# Notebook: fitting a helical minibinder to a tryptophan-and-acid surface

The target is the ferredoxin subunit of a bifunctional 3-phenylpropionate/cinnamic acid dioxygenase from Chthonomonadetes, possibly a single domain of it. Proteins of this kind are small electron carriers.

Target sequence: MRKRYHEVARVGDVPPGTGIPIALPGDPECVLYCTEAGEHFASTALCPHQNERLDRGRLEGCEVVCRRHHLRFDLRTGDCTNAGGYWLRTLDVKVEGGSILVGVWEDD

Starting binder, 63 residues: QSFFKMFREWLKGEKPPESMPEIIEKMGFTKEEKRLIIKIMNAPAIKIDALMKELEELIEKNQ

This is the structural model for those sequences.
């Protein structure tokens, strides 16, 4: 098995301070984020608390804030920083030659 | 320490990620089990418990 990278956007497609929904092959909905500092992150789209869409939340630094109950997730680690017992699945992101790529696990 | 404990820790980034794919290939899972393992590796956190239970049941069935 291996991690395969897929282009999901171009640099500039995600306004800084926002997240946009992206589609990945064979995977549920994900969100691609761009921080105010220009860093890119990705996560699964639904808050693990009650399935609120995270592309509709706020991005504060490297944390996404769910709009329903304001749980905060560090996009570098997936840790919930303001409550216990929750974890957000993150995906690996690369930026190469103007392409934004996200890693997905596949069978060889 | 059981495979399931190690796998959950790896999914959360608590062990080097490069070692778990190698361990999975060495453990001799069936094609159906491996397909479910890959599904878990890509799943949102909220679905992991149910998918892990499904994998446990599949492994028991195949014994």
């Amino acid at each position: 098995m291996r991690k395969r990278y897929h282009e999901v956007a171009r640099v500039g497609d995600v306004p800084p301070g926002t997240g946009i929904p992206i589609a990945l092959p064979g995977d549920p909905e994900c969100v691609l984020y761009c921080t105010e500092a220009g860093e890119h992150f990705a996560s699964t789209a639904l808050c693990p608390h009650q399935n609120e869409r995270l592309d509709r939340g706020r991005l504060e630094g490297c944390e996404v804030v769910c709009r329903r109950h304001h749980l905060r997730f560090d996009l570098r680690t997936g840790d919930c920083t303001n409550a216990g017992g929750y974890w957000l699945r993150t995906l690996d992101v690369k930026v190469e030659g103007g392409s934004i790529l996200v890693g997905v696990w596949e069978d060889d | 320490q059981s495979f399931f404990k190690m796998f959950r820790e790896w999914l959360k980034g608590e062990k080097p990620p490069e070692s778990m794919p190698e361990i999975i290939e060495k453990m001799g899972f069936t094609k159906e089990e491996k397909r479910l393992i890959i599904k878990i590796m890509n799943a949102p956190a909220i679905k992991i418990d149910a998918l892990m239970k499904e994998l446990e049941e599949l492994i028991e069935k195949n014994q």

Every pose and every verdict below comes from a computational model judging predicted interfaces; nothing is measured.

The site poses a mixed chemical problem. Two target tryptophans, W87 and W105, offer broad aromatic surfaces, and M1 adds a flexible greasy one. Around them sit acids (D79, D92, E106, D107, D108), two basic residues (K3, R89) and backbone groups able to hydrogen bond. A binder must cover the greasy parts without stranding the polar ones.

In the starting pose, binder W10 on helix 1 lies against W105, and K12 against W87. On helix 2, P21 and I24 cover M1. On helix 3, K34 forms a salt bridge with D107, while M41 packs against M1 and W105. Helix 4 brings A45 and I48 to W87. Each trial changes one or two binder residues in the parent sequence, the running best at that moment.

## Trial 1: I38N

I38 sits on helix 3, where its greasy side chain packs against target M1, E106 and D107. The mutation puts a polar asparagine there.

Variant I38N behaves as a badly compromised binder in the prediction, and the parent sequence stands. The model finds no placement it trusts, so there are no new contacts to read. A likely reason is that asparagine is too polar to replace isoleucine's greasy contact.

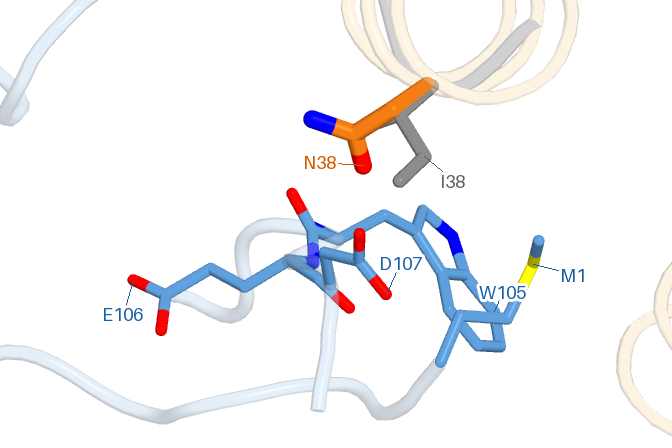
I38N laid onto the earlier design's pose, old side chain gray, new one orange, with target M1, W105, E106 and D107 in blue. Throughout, dashed lines are the polar contacts of just the one model drawn; the text goes by what most predictions agree on, which may be fewer bonds.

## Trial 2: G13K

G13 lies on helix 1 and, having no side chain, makes no lasting contact with the target. The mutation gives this position a long, positively charged arm.

With G13K, the binder may well bind the target more avidly, by the model's estimate, and the mutation joins the parent sequence. K13 hydrogen bonds to T90 and forms a salt bridge with D92. The gain probably comes from placing a positive charge near an acid that position 13 had left unused.

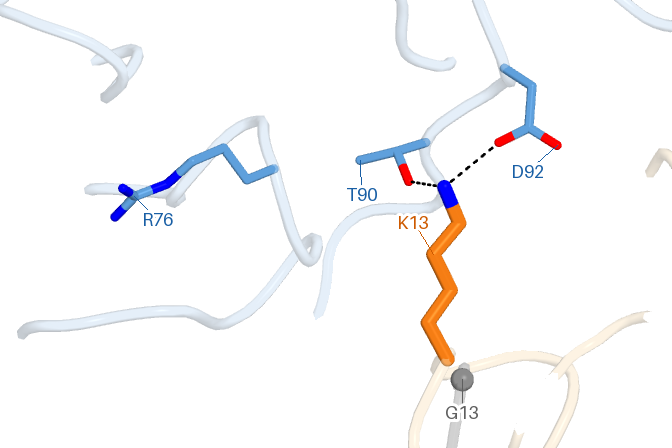
Close-up of G13K with target R76, T90 and D92.

## Trial 3: A43H

A43 is in the loop between helices 3 and 4. Its backbone hydrogen bonds to target R89, and its side chain is only a methyl group. The mutation brings in a histidine ring.

For the binder in complex with the target, A43H is predicted to be a strongly affinity-reducing change, and it is dropped. H43 keeps the backbone hydrogen bond to R89, so the listed contacts don't explain the fall. The larger side chain may simply fit poorly in this loop.

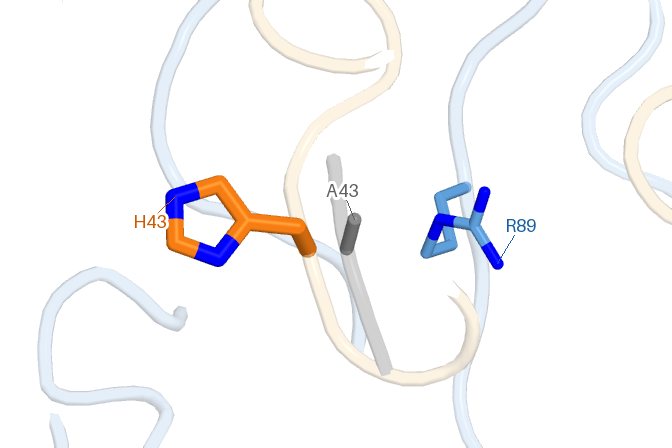
Close-up of A43H with target R89.

## Trial 4: A43R

The same loop position is tested again, this time with a long, charged arginine in place of A43. The backbone hydrogen bond to R89 is again the contact at stake.

Variant A43R behaves as a severely compromised binder in the model, and the parent sequence is kept. The backbone bond to R89 survives here too. Size remains the plausible culprit, and bringing a second positive charge close to R89 may add to the cost.

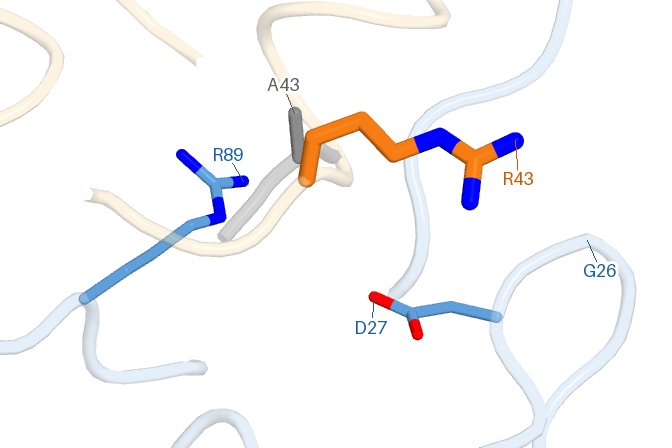
Close-up of A43R with target G26, D27 and R89.

## Trial 5: K12W and E25V

Two mutations arrive together. K12, on helix 1, packs against W87. E25, on helix 2, uses its side chain to hydrogen bond to the backbone of M1, although its negative charge lies close to D107 and D108.

With K12W and E25V, the binder may well bind the target less avidly, the model predicts, and neither is kept. W12 still packs against W87, while V25 makes no lasting contact. Valine's side chain cannot hydrogen bond, which may contribute, but the pairing hides which mutation does the harm.

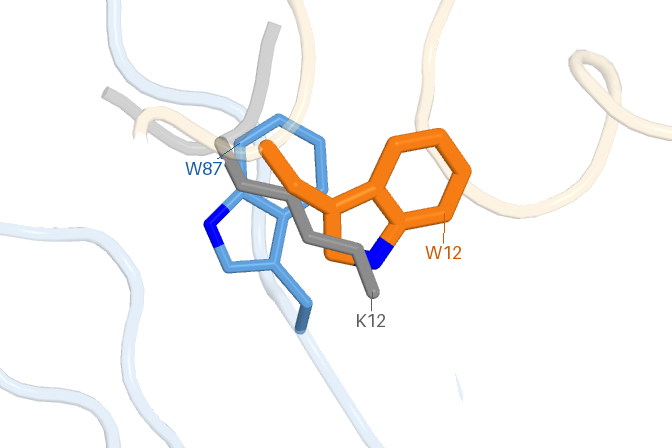
Close-up of K12W with target W87.

## Trial 6: N42L and A45M

N42, near the end of helix 3, packs against W105 and hydrogen bonds through its side chain to that residue's backbone. A45, on helix 4, packs against W87. Both become larger, greasy residues.

For the binder in complex with the target, this pair is a strongly affinity-reducing change by prediction, and the parent sequence is unchanged. The model settles on no reliable pose. Leucine cannot make asparagine's side-chain hydrogen bond, a likely part of the problem, but the share owed to A45M is unknown.

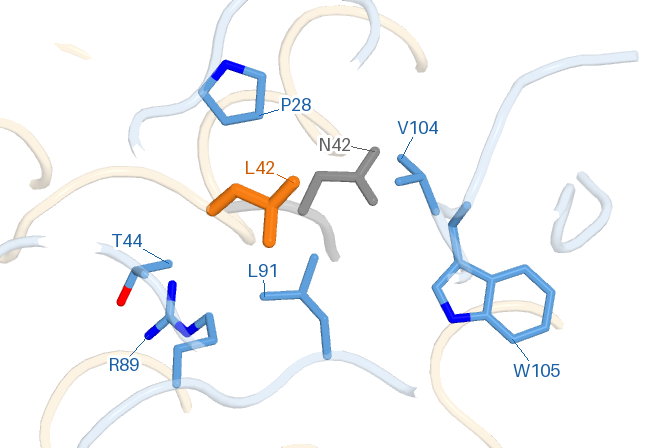
Close-up of N42L with target P28, T44, R89, L91, V104 and W105.

## Trial 7: E25Q

E25 is tested alone. Glutamine is close to glutamate in size but carries no charge, so it removes the repulsion with D107 and D108. The side-chain hydrogen bond to the backbone of M1 is what it might lose.

Variant E25Q behaves as a binder equivalent to the parent sequence in the prediction, so it isn't carried forward. Q25 has only a faint contact with M1, and K34 loses its salt bridge with D107. Relief from like-charge repulsion may offset those losses.

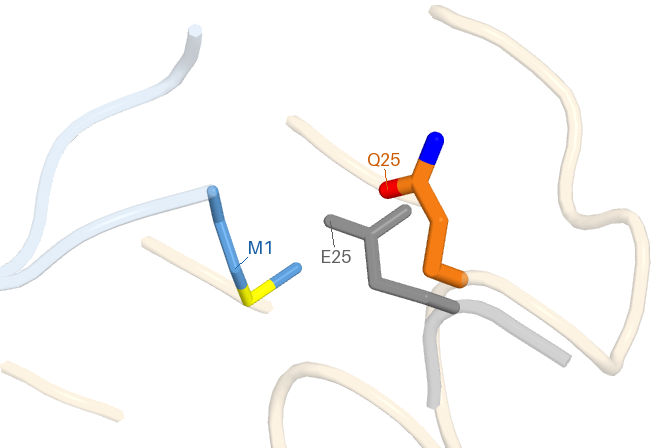
Close-up of E25Q with target M1.

## Trial 8: P16R and A45Y

P16, in the loop after helix 1, has no lasting contact with the target. A45 packs its small side chain against W87. The mutations introduce a charged arginine and a bulky aromatic tyrosine.

With P16R and A45Y, the binder may well bind the target less avidly, according to the model, and both are set aside. R16 only grazes W105. Y45 still packs against W87, but I48 loses its own contact there. Tyrosine's bulk may crowd out I48, though the two mutations are not separated.

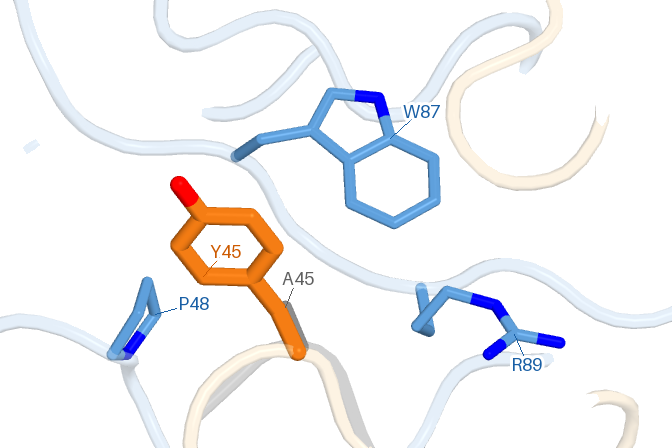
Close-up of A45Y with target P48, W87 and R89.

## Trial 9: N42M

Now N42 changes alone, to a long, flexible, greasy methionine. The parent's asparagine both packs against W105 and hydrogen bonds to its backbone.

For the binder in complex with the target, N42M is predicted to be an affinity-reducing change, and N42 stays. M42 packs against V104 as well as W105, and E25 is no longer close to D107. Even so, the extra greasy contact probably doesn't repay the lost side-chain hydrogen bond.

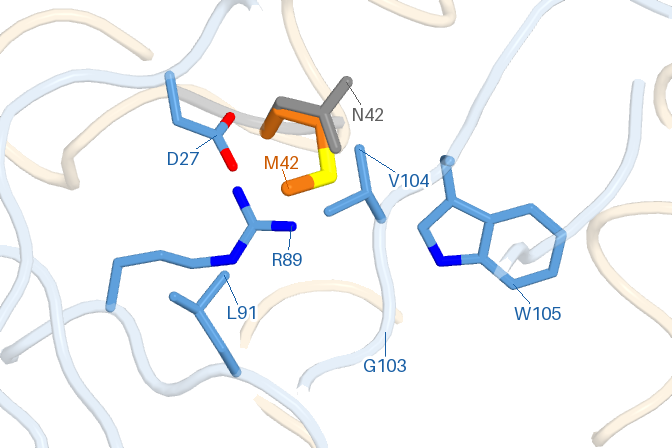
Close-up of N42M with target D27, R89, L91, G103, V104 and W105.

## Trial 10: I40Q and A43L

I40, on helix 3, and A43, in the loop that follows, both hydrogen bond to R89 through their backbones. One side chain becomes polar and the other becomes larger.

Variant I40Q with A43L behaves as a badly compromised binder in the model, and the parent sequence carries on. No trustworthy pose emerges. Leucine's added size at position 43 is a reasonable suspect, but I40Q could matter just as much.

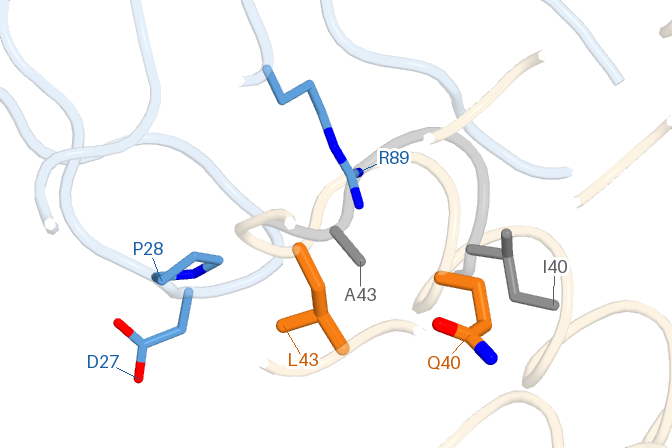
Close-up of A43L and I40Q with target D27, P28 and R89.

## Trial 11: A45S

A45 packs against W87 from helix 4. Serine is only slightly larger than alanine and adds a hydroxyl group.

With A45S, the binder may well bind the target more avidly, the model suggests, and the mutation is carried forward beside G13K. S45 keeps the packing and adds a side-chain hydrogen bond to the backbone of W87. E25 also no longer lies close to D107. The new hydrogen bond, gained with very little bulk, is the likely reason.

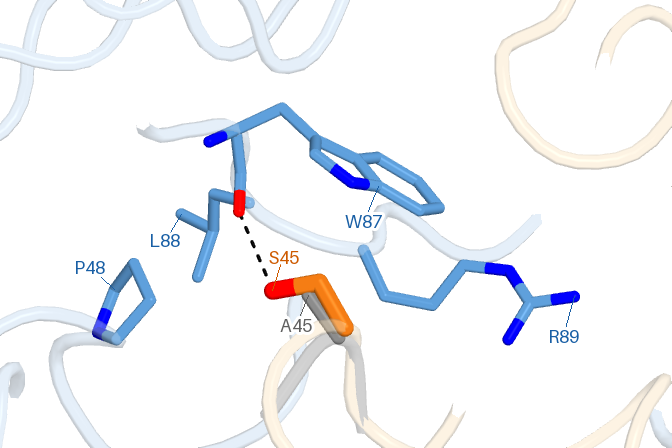
Close-up of A45S with target P48, W87, L88 and R89.

## Trial 12: P16Y and E57K

P16 is in the loop after helix 1, and E57 is far along helix 4. Neither has a lasting contact with the target. The mutations give an aromatic residue and a reversed charge.

For the binder in complex with the target, this pair is an affinity-enhancing change by prediction, and both mutations join the parent sequence. Neither new residue touches the target steadily. Elsewhere, K13 gains a salt bridge with D79 and loses its hydrogen bond to T90. E14 gains a salt bridge with K3 but comes close to D92, and I38 loses its contact with W105. The new charge pairs may account for the gain; which mutation brings them about is unclear.

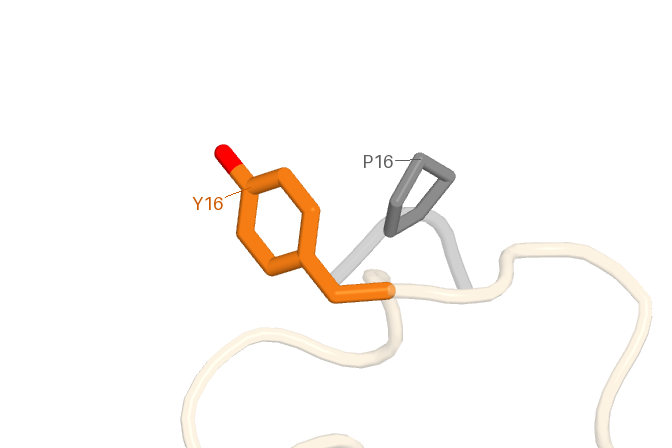
Close-up of P16Y, the old binder laid onto the new pose, with no target residue close enough to be drawn.

## Trial 13: E25R and M41E

E25 hydrogen bonds through its side chain to the backbone of M1, near D107 and D108. M41, on helix 3, packs against M1 and W105, and its backbone hydrogen bonds to R89. One mutation reverses a charge and the other puts a charge in a greasy spot.

Variant E25R with M41E behaves as a severely compromised binder in the prediction, and both are rejected. The model gives no dependable pose. Glutamate is a poor chemical match for methionine's greasy contacts, but E25R came with it, so the blame stays shared.

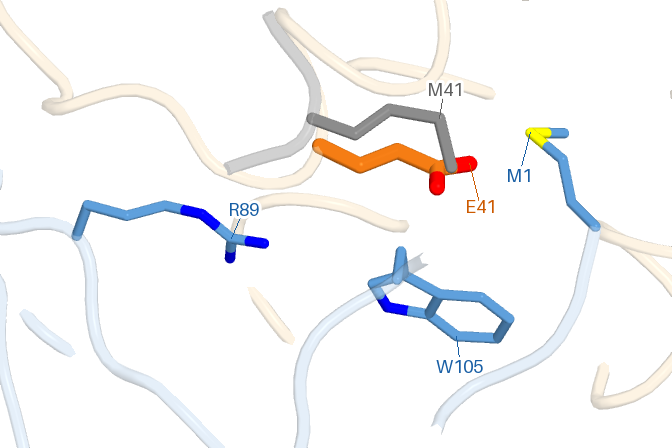
Close-up of M41E with target M1, R89 and W105.

## Trial 14: K12R

K12 packs against W87. Arginine keeps the positive charge but has a larger, flatter end.

With K12R, the binder may well bind the target less avidly, by the model's reckoning, and K12 stays. R12 still packs against W87. Around it, K13 trades D79 for D92 and T90, E14 loses its salt bridge with K3 and its closeness to D92, and I38 touches W105. The lost E14–K3 pair may contribute, since the charge at position 12 is unchanged.

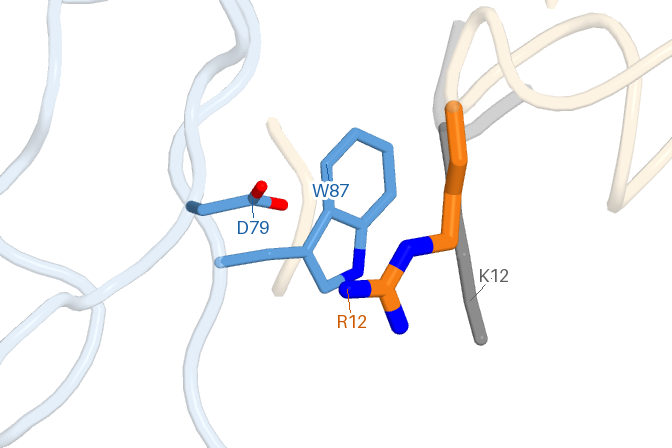
Close-up of K12R with target D79 and W87.

## Trial 15: K12F

Here K12 becomes phenylalanine, an aromatic residue with no charge, facing the same W87.

For the binder in complex with the target, K12F is predicted to be a strongly affinity-reducing change, and the parent sequence holds. F12 packs against W87, K13 hydrogen bonds to T90, and I38 touches W105. However, K13 loses its salt bridge with D79, and E14 loses both its salt bridge with K3 and its closeness to D92. Aromatic packing alone seems unable to make up for the lost charge pairs.

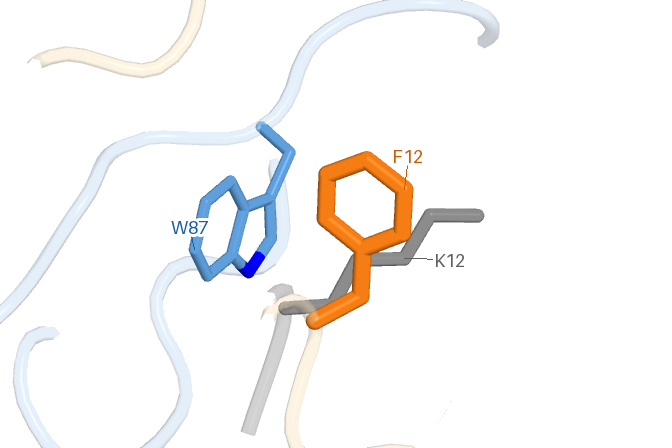
Close-up of K12F with target W87.

## Trial 16: K13Q and I48V

K13 now forms a salt bridge with D79, and I48, on helix 4, packs against W87. The mutations remove a charge and trim a greasy side chain.

Variant K13Q with I48V behaves as a compromised binder in the model, and neither mutation is kept. Q13 has only weak contact with T77 and D79, while V48 still packs against W87. I38 gains contact with W105, and the backbone of I40 hydrogen bonds to R89. Neutral glutamine cannot form a salt bridge, a likely factor, though I48V is not ruled out.

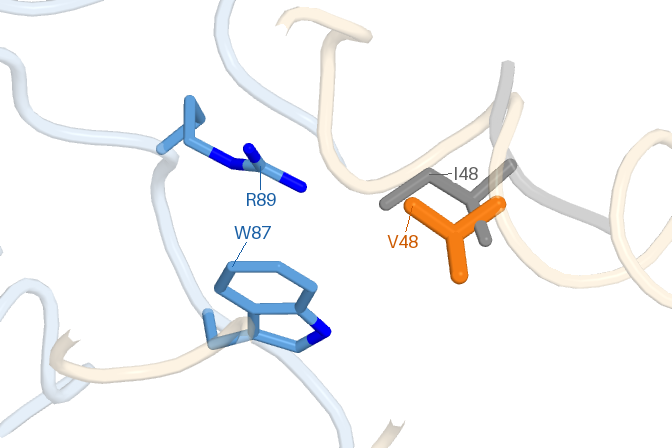
Close-up of I48V with target W87 and R89.

## Trial 17: I46R

I46, on helix 4, packs against P48. Arginine replaces this greasy contact with length and charge.

With I46R, the binder may well bind the target less avidly, the model predicts, and I46 remains. R46 packs against N51 and hydrogen bonds to it. K13 swaps its D79 salt bridge for a hydrogen bond to T90, E14 loses K3 and moves away from D92, and I38 touches W105. The new polar contact probably doesn't cover the loss of the greasy contact and the salt bridges.

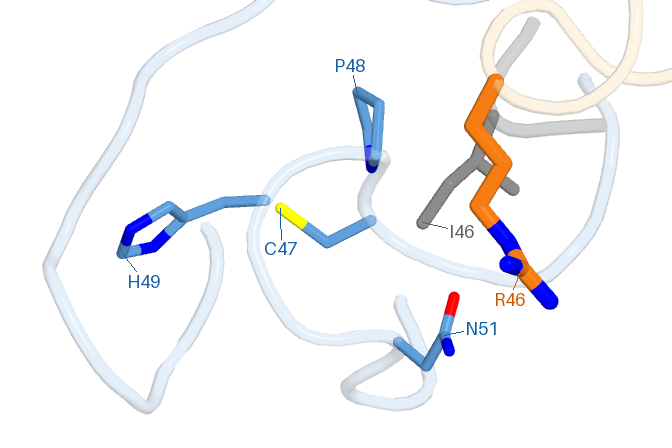
Close-up of I46R with target C47, P48, H49 and N51.

## Trial 18: L11F

L11, on helix 1 between W10 and K12, has only light contact with W87 and R89. Phenylalanine is bulkier and aromatic.

For the binder in complex with the target, L11F is a strongly affinity-reducing change by prediction, and it is not adopted. The backbone of F11 hydrogen bonds to R89, K15 forms a salt bridge with D92, and Y16 and I38 reach W105. In exchange, W10 loses W105, K13 loses D79 and E14 loses K3. The added bulk may shift helix 1 away from its better contacts.

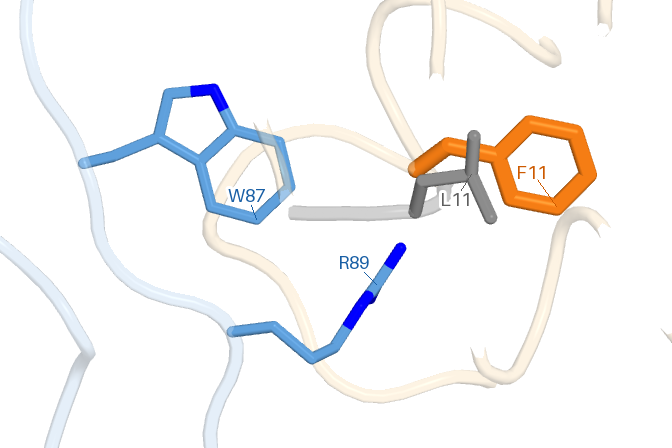
Close-up of L11F with target W87 and R89.

## Trial 19: L11A

The same position is now made smaller, with alanine replacing L11 and its light contacts with W87 and R89.

Variant L11A behaves as a severely compromised binder in the prediction, and L11 is retained. A11 has no lasting contact. E14 packs against R89 and I38 against W105, but W10 again loses W105, and the K13–D79 and E14–K3 salt bridges disappear. Alanine may be too small to hold helix 1 in place.

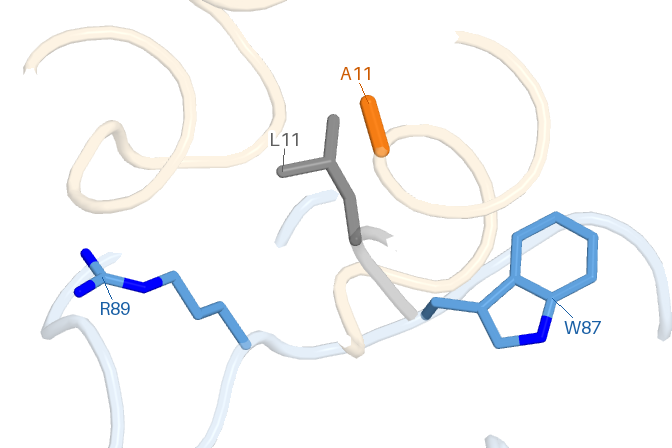
Close-up of L11A with target W87 and R89.

## The design that remains

The best design overall carries G13K, A45S, P16Y and E57K, and is predicted to bind far better than the starting binder.

Final binder: QSFFKMFREWLKKEKYPESMPEIIEKMGFTKEEKRLIIKIMNAPSIKIDALMKELEKLIEKNQ

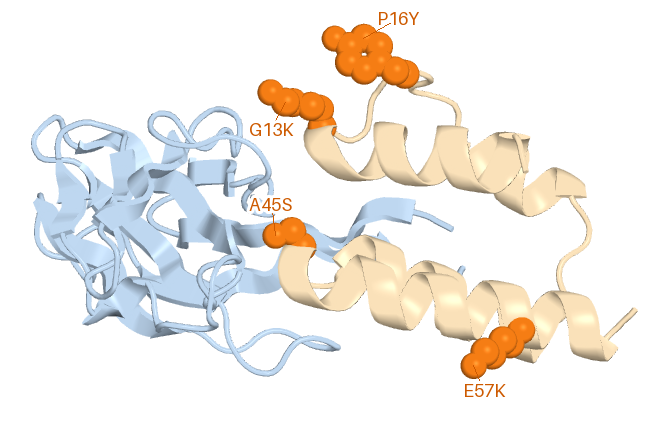
The whole final complex, target pale blue and binder pale orange, with the side chains that differ from the start as orange spheres.

## What this target wants from a binder

The predictions favor a greasy core with charges placed precisely around it. W10 belongs against W105, and L11 beside it seems to need its own size, since both a larger and a smaller residue fare far worse. Position 12 favors lysine against W87: arginine and phenylalanine alone are both predicted to weaken binding, and tryptophan does no better in a pair.

Position 13 favors a positive charge that can reach D92 or D79. Glutamine there loses ground, though only alongside I48V. At position 25, glutamate and glutamine look interchangeable.

On helix 3, position 38 favors a greasy side chain over asparagine. M41 probably does too, though its only test was paired. Position 42 favors asparagine, which hydrogen bonds to the backbone of W105 as greasy replacements cannot. A43 should stay small, as every larger residue tried there does far worse, one of them in a pair.

On helix 4, position 45 favors serine: small enough to pack against W87, polar enough to hydrogen bond to its backbone. Position 46 favors isoleucine against P48. P16Y and E57K help as a pair without touching the target, so their separate worth remains open.

Above all, the predictions advise against adding bulk in tight places, or giving up a well-placed polar contact for more greasy surface.